User: The target is S-adenosylmethionine decarboxylase proenzyme from Thermoprotei.

Target sequence: MMGVVSLPRVIGKQVYGSLYECDTTVLGEQKVLEQIVRKAAEEGNMTLLDVKAWKIGDGVSIVAIVLESHITIHTWPEYNFATVDVYSCGSHTDPRKAFLYIVKELKARRYTMNEADRSSEF

Starting minibinder: GKTEKLKRFVRAFLRFMAEQYKIMAKDDLSDLSPEDRRARKILYAEMSAGYRDFANDESFLRRLIGNVGKMKKFLEEDPGAKAAFLKLNS

Modelled complex:
Amino acid sequence: MMGVVSLPRVIGKQVYGSLYECDTTVLGEQKVLEQIVRKAAEEGNMTLLDVKAWKIGDGVSIVAIVLESHITIHTWPEYNFATVDVYSCGSHTDPRKAFLYIVKELKARRYTMNEADRSSEF
Amino acid sequence: GKTEKLKRFVRAFLRFMAEQYKIMAKDDLSDLSPEDRRARKILYAEMSAGYRDFANDESFLRRLIGNVGKMKKFLEEDPGAKAAFLKLNS
Repeated sequence: MMGVVSLPRVIGKQVYGSLYECDTTVLGEQKVLEQIVRKAAEEGNMTLLDVKAWKIGDGVSIVAIVLESHITIHTWPEYNFATVDVYSCGSHTDPRKAFLYIVKELKARRYTMNEADRSSEF
Repeated sequence: GKTEKLKRFVRAFLRFMAEQYKIMAKDDLSDLSPEDRRARKILYAEMSAGYRDFANDESFLRRLIGNVGKMKKFLEEDPGAKAAFLKLNS
């Protein structure tokens, strides 16, 4: 990114991906998904501060605010599909474990998982 | 006292996190599609507002006193974050 440094050079870990062929009985259930993201934060050794969730059509969007970062889940029950983004800033956290917990709980039969080190500058 | 000193640190840390997400909301996210870029900026603005609300909530500050160790560890392990935190609170 020439001319604009969008993110500082900070030690951050991002694990994100798409989840396919998920359990449709879970993907439309806001309260169940909220419980899943709370447990995912625990699995990743993250301190959860708040969860915001809303329905869009039959799907659910979730944002978890954690001490140093966030987790997002977006679902499309009509396609048995979800996207997950786990961003963490802290050597004590395990965003991959949080991501894989969500994969397990949504019972995705196939998924992609991408890992990136994020950097920030001021 | 000790509790008040810890609460001041928690408040400073939460304000620092709010500022971080505010900065991220203004970043150029040209590696994302226009729709993803817009969604990401909204997310960052919501995160910034959330941290600021927590910083202004005395009961929330008290609940987070036990997390000061984690906050300090994060700042010590991330030189960029530490520098930004010190600059914001100088």

All structures and outcomes here are computed predictions, not measurements.

The first trial is Tyr21His. In binder helix 1, Tyr21 rests against target Ser69 and His70 and hydrogen-bonds to the latter. Is the variant predicted to be better, worse or tied with the start, our reference?

Advisor: Worse. No reliable binding pose emerges, so its contacts are unknown. The shorter histidine may not reach where the tyrosine does.

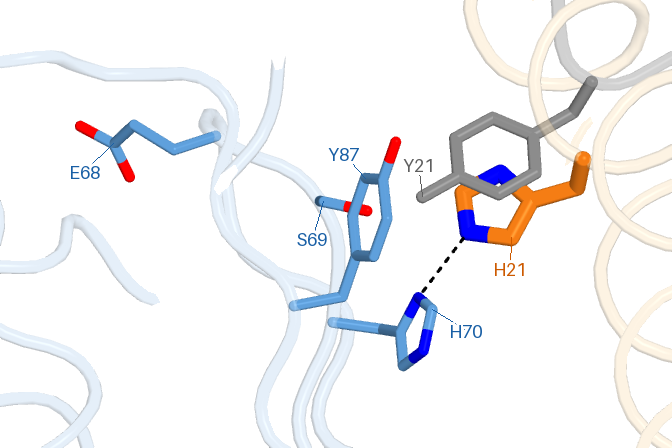
Tyr21His, with the old side chain gray, the new one orange, and target Glu68, Ser69, His70 and Tyr87 blue. Here and below, any dashes link polar atoms that lie close in one sampled model; some don't hold up in repeat predictions, and the text doesn't count them.

User: Asn67 in binder helix 3 only grazes target Thr47 and Leu67. Is Asn67Gly a predicted downgrade?

Advisor: Yes, a downgrade, and its placement is uncertain. With so little contact to lose, the cause may be glycine's tendency to loosen a helix.

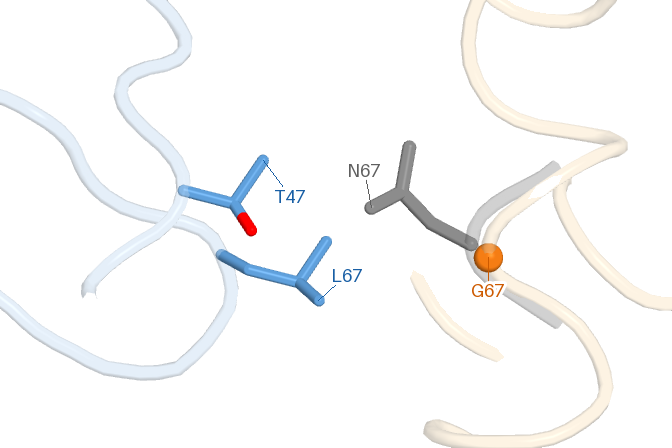
Asn67Gly overlaid on the reference pose, near target Thr47 and Leu67.

User: Tyr51 in binder helix 2 lies against target Leu49, Ile65 and Leu67 and hydrogen-bonds to the backbone of Val66 and Ser69. Does Tyr51Leu gain or lose predicted affinity?

Advisor: It loses a great deal of predicted affinity and has no dependable pose. Leucine cannot make those hydrogen bonds, which probably matter in this reference's arrangement.

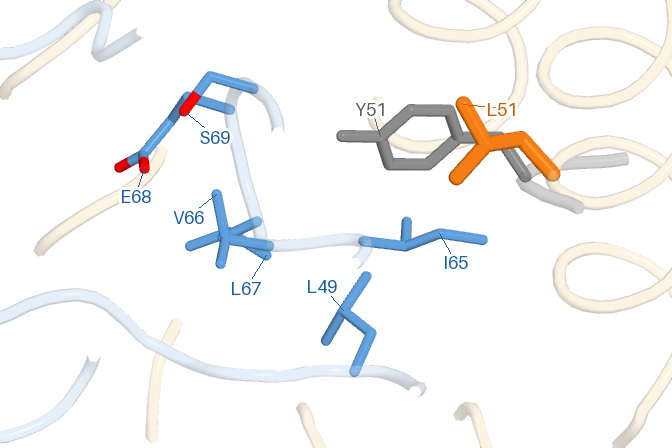
Tyr51Leu overlaid on the reference pose, with target Leu49 and Ile65 through Ser69.

User: Asp27Phe changes a binder loop residue with no lasting target contact. Better, worse or tie?

Advisor: Worse, by prediction, with the pose unresolved. The contacts do not explain it, though an exposed aromatic ring might suit the loop poorly.

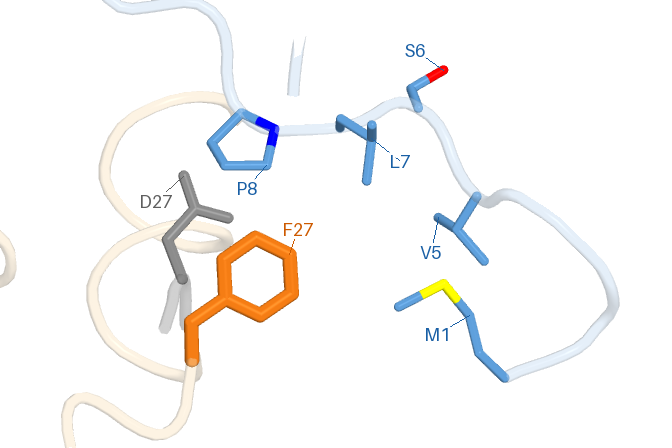
Asp27Phe, with target Met1 and Val5 through Pro8.

User: Glu77 in binder helix 3 hydrogen-bonds to the backbone and side chain of target Ser91. Should Glu77Arg count as a downgrade?

Advisor: Yes, a predicted downgrade, with no clear placement. Arginine donates hydrogen bonds where glutamate accepts them, so it may be mismatched to this target loop.

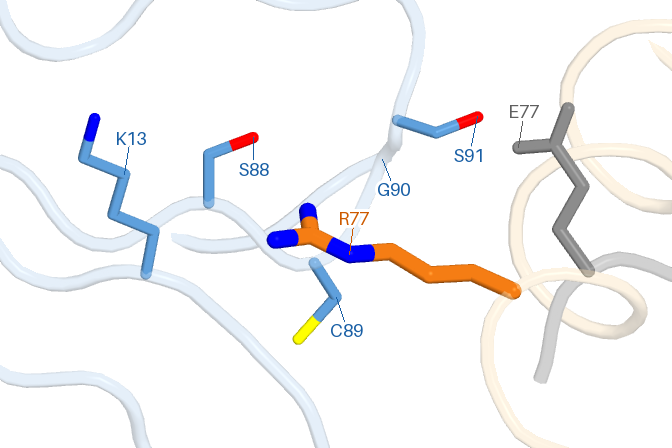
Glu77Arg, with target Lys13 and Ser88 through Ser91.

User: This trial combines Met17Gln, Tyr44Trp and Tyr51Leu. Binder Met17 touches target Glu68, binder Tyr44 brushes target His70, and binder Tyr51 has the packing and backbone bonds already described. Is affinity expected to rise or fall?

Advisor: It is expected to fall, and the pose is uncertain. Tyr51Leu is a plausible cause, since it does even worse alone, but the other two substitutions cannot be judged separately.

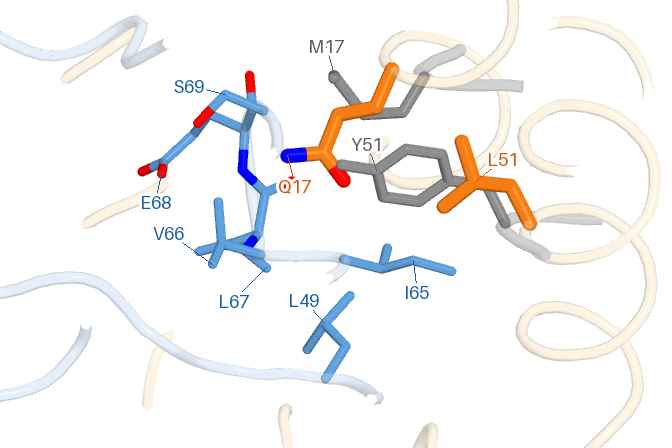
Tyr51Leu and Met17Gln overlaid on the reference pose, with target Leu49 and Ile65 through Ser69.

User: Lys70 in binder helix 3 hydrogen-bonds to target Thr47. How would you tag Lys70Ile: better, worse or tie?

Advisor: A predicted tie, so it is not kept. Isoleucine leans on target His92 instead. Binder Tyr21 gains a hydrogen bond to target Ser69, while binder Asp78 loses one to the backbone of target Ile11. These exchanges may cancel.

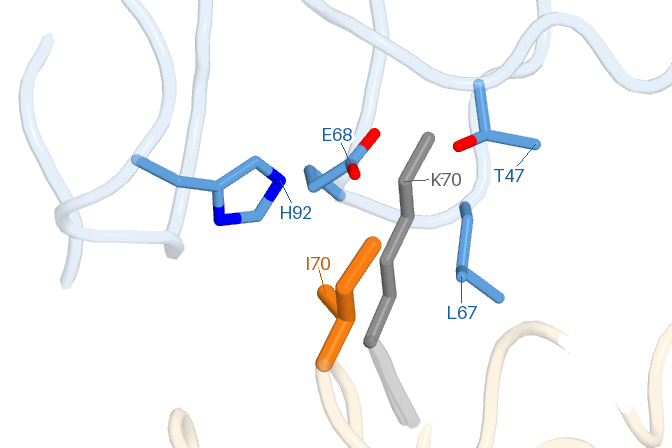
Lys70Ile, with target Thr47, Leu67, Glu68 and His92.

User: Binder loop residue Asp28 has no steady partner on the target. Is Asp28Arg a downgrade?

Advisor: No, essentially a lateral move in the predictions. Arginine finds no partner either, which probably explains why reversing the charge matters little. The reference stays.

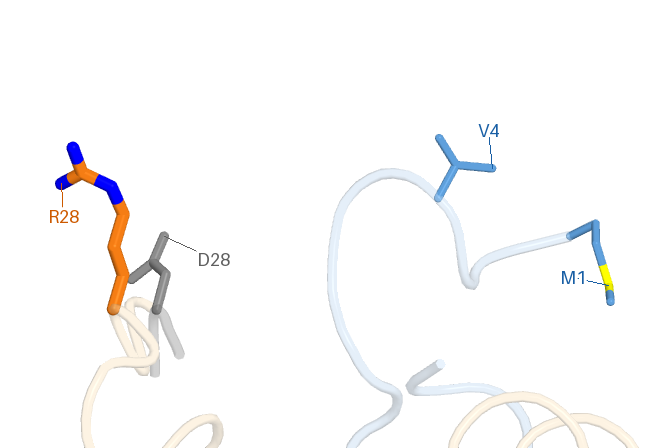
Asp28Arg, with target Met1 and Val4.

User: Leu43 in binder helix 2 sits against target Val63, His70 and Thr72. Does Leu43Lys gain or lose modelled affinity?

Advisor: It loses modelled affinity and cannot be placed reliably. Covering this strand surface with lysine would likely bury a charge without compensation.

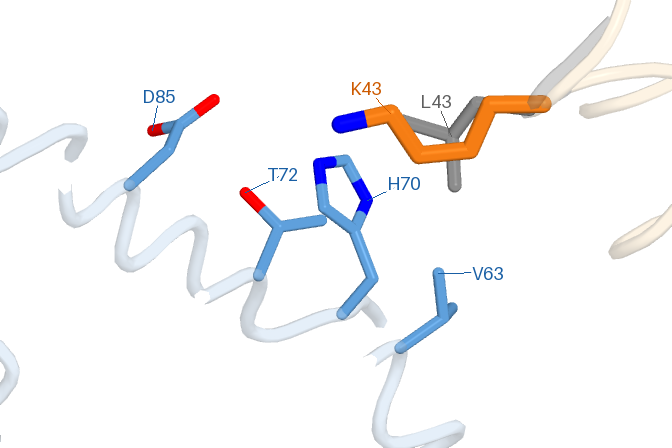
Leu43Lys overlaid on the reference pose, with target Val63, His70, Thr72 and Asp85.

User: Next come Asp27Tyr, Lys70Arg and Asp78Gly together. Binder Asp27 has no stable contact, binder Lys70 bonds to target Thr47, and binder loop residue Asp78 touches target Val10 and bonds to the Ile11 backbone. Better, worse or tie?

Advisor: Far worse, as predicted, with no trustworthy pose. Glycine removes the side chain behind Asp78's contacts, and an aromatic at binder position 27 has already fared poorly, but the blame cannot be divided. The start remains the reference.

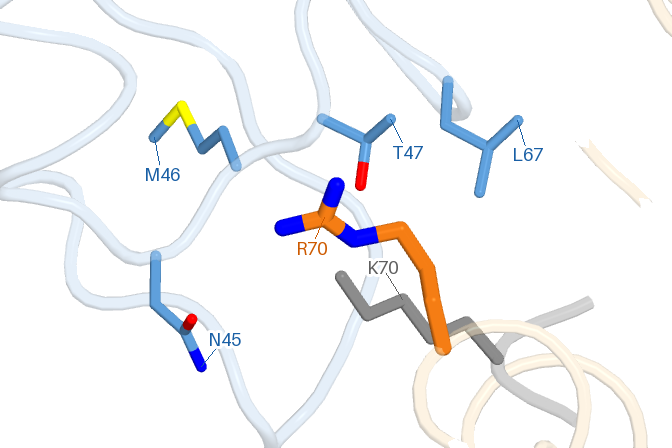
Lys70Arg overlaid on the reference pose, with target Asn45, Met46, Thr47 and Leu67.

User: Gln20 in binder helix 1 contacts target Phe122. Should Gln20His be considered a downgrade?

Advisor: No, a large predicted upgrade, and it becomes the reference. Histidine keeps target Phe122, adds Val10, and hydrogen-bonds to Tyr87 and Ser120. The pose shifts, bringing binder Phe16 and Glu19 onto target Phe122 and binder Met17 onto target Cys89. Binder Tyr21 stops packing against target Ser69, and binder Asp78 loses its backbone bond. A compact ring that can both pack and hydrogen-bond seems well suited to this partly aromatic, partly polar patch.

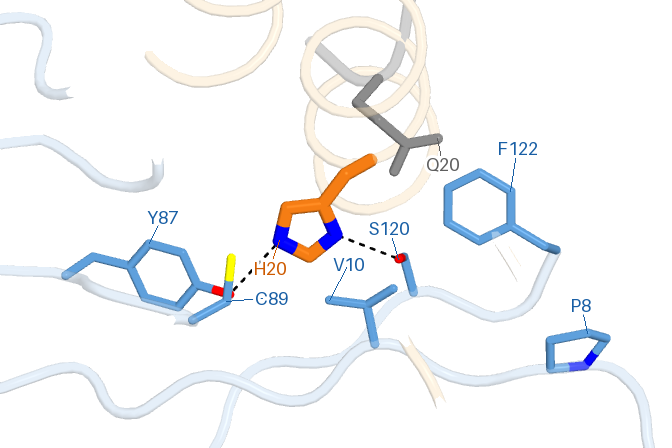
Gln20His, with target Val10, Tyr87, Ser120 and Phe122.

User: Met17 in binder helix 1 now lies against target Glu68 and Cys89. Does Met17Lys gain or lose predicted affinity?

Advisor: Predicted affinity drops sharply. Lysine bonds to the backbone of target Glu68 but forms no salt bridge. Binder His20 loses its bond to target Tyr87, and binder Tyr21 and Ile23 lose packing against target Tyr87 and Ser120, respectively. A charge here appears to unsettle the neighboring contacts.

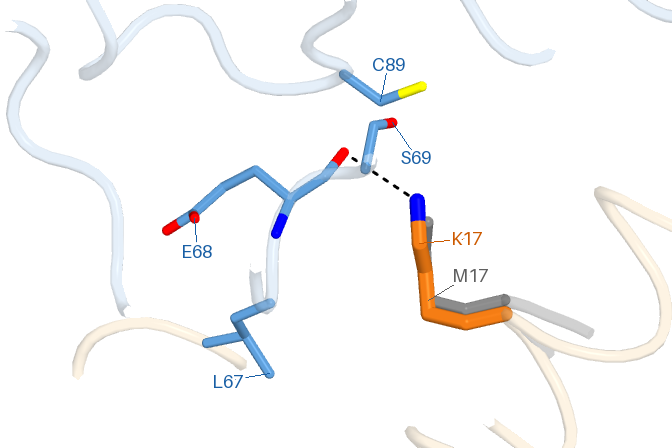
Met17Lys, with target Leu67, Glu68, Ser69 and Cys89.

User: Phe54 in binder helix 2 covers target Leu49, Asp50 and Ile65. Is Phe54Leu better, worse or a tie?

Advisor: A computed tie, leaving the reference unchanged. Leucine retains only target Ile65, while binder Tyr21 gains a bond to the backbone of target His70. A smaller nonpolar side chain apparently suffices.

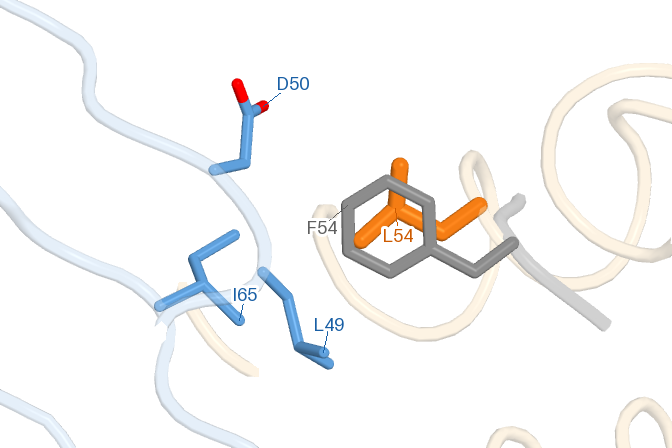
Phe54Leu, with target Leu49, Asp50 and Ile65.

User: Leu64 in binder helix 3 rests on target Leu49. Is Leu64Gln a downgrade?

Advisor: No, a large predicted upgrade, carried forward alongside Gln20His. Glutamine only skims target Leu49, which binder Phe54 also releases. Elsewhere, binder Tyr44 bonds to target Arg118, binder Lys70 packs against target Thr47, and binder Asp78 bonds to the backbone of target Ser91. The local contacts do not explain the gain; perhaps the substitution lets the binder settle better elsewhere.

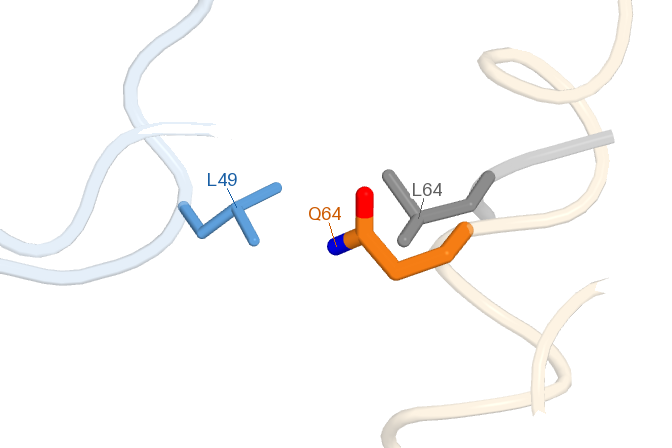
Leu64Gln, with target Leu49.

User: In this reference, binder Met17 still touches target Glu68 and Cys89. Is Met17Lys expected to gain or lose affinity here?

Advisor: Again it is expected to lose heavily. Lysine makes only glancing contact with target Leu67, Glu68, Ser69 and Cys89. Binder Tyr21 gains contacts with target Ser69, but binder His20 loses its bonds to target Tyr87 and Ser120. Both trials suggest that methionine's nonpolar packing helps keep His20 in position.

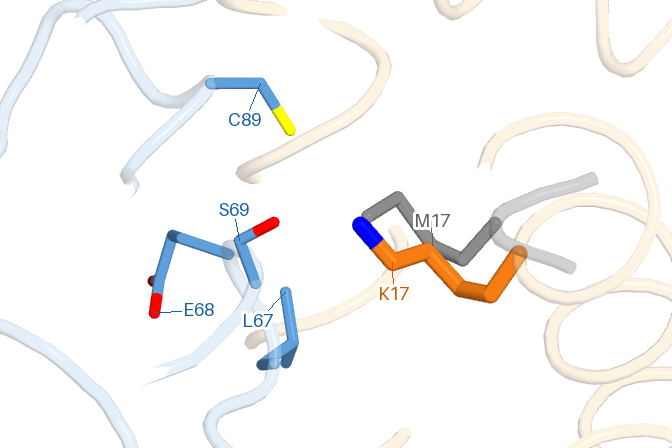
Met17Lys, beside target Leu67 through Ser69 and Cys89.

User: Arg40Asp, Tyr51Leu and Phe54Leu come together in binder helix 2. Arg40 packs and hydrogen-bonds with target Gln14, forms a salt bridge with Asp85, and lies near the like-charged Arg118. Binder Tyr51 touches target Ile65 and bonds to the Val66 and Ser69 backbone; binder Phe54 touches target Asp50 and Ile65. Better, worse or tie?

Advisor: Better, by prediction, and all three enter the reference. Binder Asp40 bonds to target Gln14 but sits near the like-charged Asp85, and both leucines hardly reach the target. Binder Met17 moves from target Glu68 and Cys89 to Leu49 and Leu67, while binder His20 gains target Cys89 and loses its bond to Tyr87.

Smaller side chains may let methionine reach that hydrophobic patch, and repulsion from target Arg118 may ease. No single substitution earns the credit: on earlier references, Tyr51Leu alone is far worse and Phe54Leu alone ties, so context seems to matter.

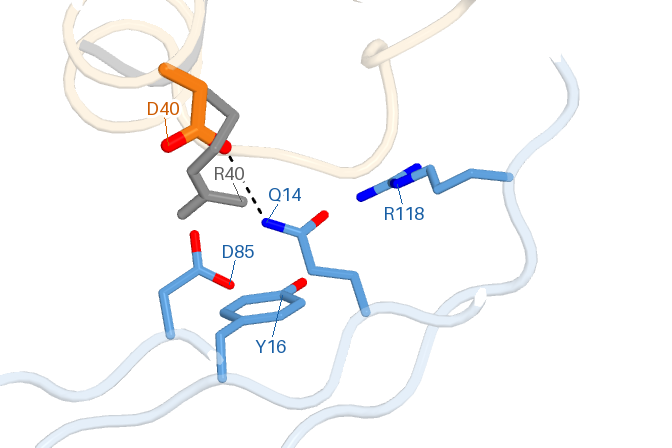
Arg40Asp, with target Gln14, Tyr16, Asp85 and Arg118.

User: Binder Glu77 now only brushes target Ser91 and His92. Would Glu77Asp be a downgrade?

Advisor: No, a predicted lateral move, and it is not kept. Aspartate just grazes target Ser91. Shortening a loosely engaged side chain while preserving its charge probably changes little.

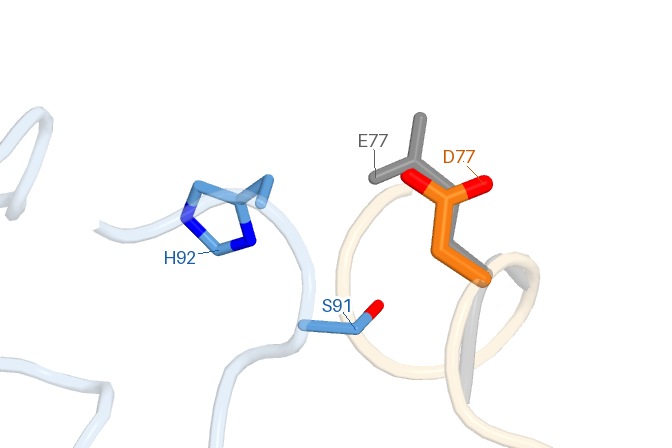
Glu77Asp, with target Ser91 and His92.

User: Binder Tyr21 packs against target Ser69 and His70, hydrogen-bonding to the Ser69 backbone and to His70. Does Tyr21Leu gain or lose computed affinity?

Advisor: It suffers a large loss of computed affinity, so the reference stands. Leucine scarcely meets either residue and cannot replace the hydrogen bonds. Contacts also shift elsewhere, with binder Asp27 trading target Ser120 for a salt bridge to Arg118. Together with Tyr21His, this suggests that tyrosine's reach and hydroxyl both matter.

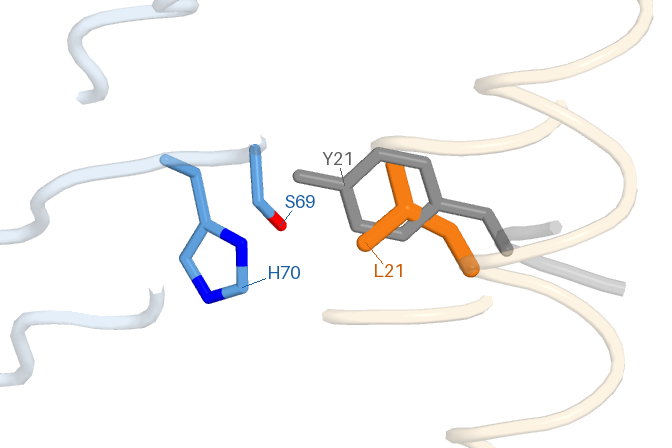
Tyr21Leu, with target Ser69 and His70.

User: Which design is best overall?

Advisor: The one carrying Gln20His, Arg40Asp, Tyr51Leu, Phe54Leu and Leu64Gln. It is predicted to be far better than the start, and its interface is modelled with confidence.

Its sequence: GKTEKLKRFVRAFLRFMAEHYKIMAKDDLSDLSPEDRRADKILYAEMSAGLRDLANDESFLRRQIGNVGKMKKFLEEDPGAKAAFLKLNS

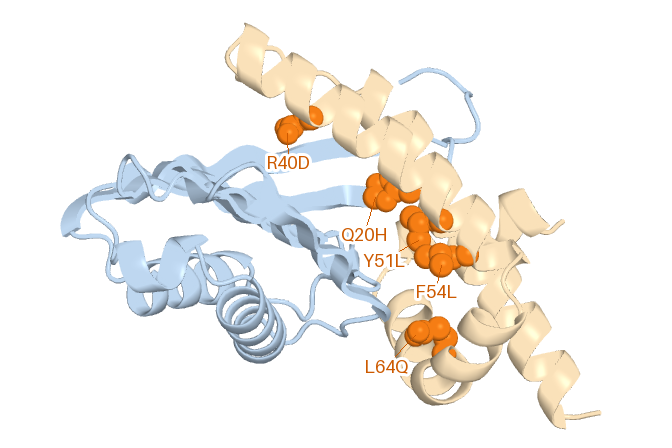
The whole final complex, with the target pale blue, the binder pale orange, and side chains that differ from the start as orange spheres.

User: What does this target want from a binder?

Advisor: The predictions favor an interface built around binder helix 1. Histidine at position 20 packs against target Val10, Cys89 and Phe122 and bonds to Ser120. Tyrosine at 21 supplies packing and hydrogen bonds at target Ser69 and His70, and methionine at 17 covers target Leu49 and Leu67.

They also favor leucine over lysine at binder position 43, against target His70, and glutamine at 64, which in the best design bonds to the backbone of target Leu49. Binder Asp40, Leu51 and Leu54 are favored only as a set. Isoleucine at binder position 70, arginine at 28 and aspartate at 77 are tolerated where tried.

On the binder, the predictions argue against lysine at 17 or 43, histidine or leucine at 21, glycine at 67, arginine at 77, phenylalanine at 27, and replacing Tyr51 with leucine alone in the starting design.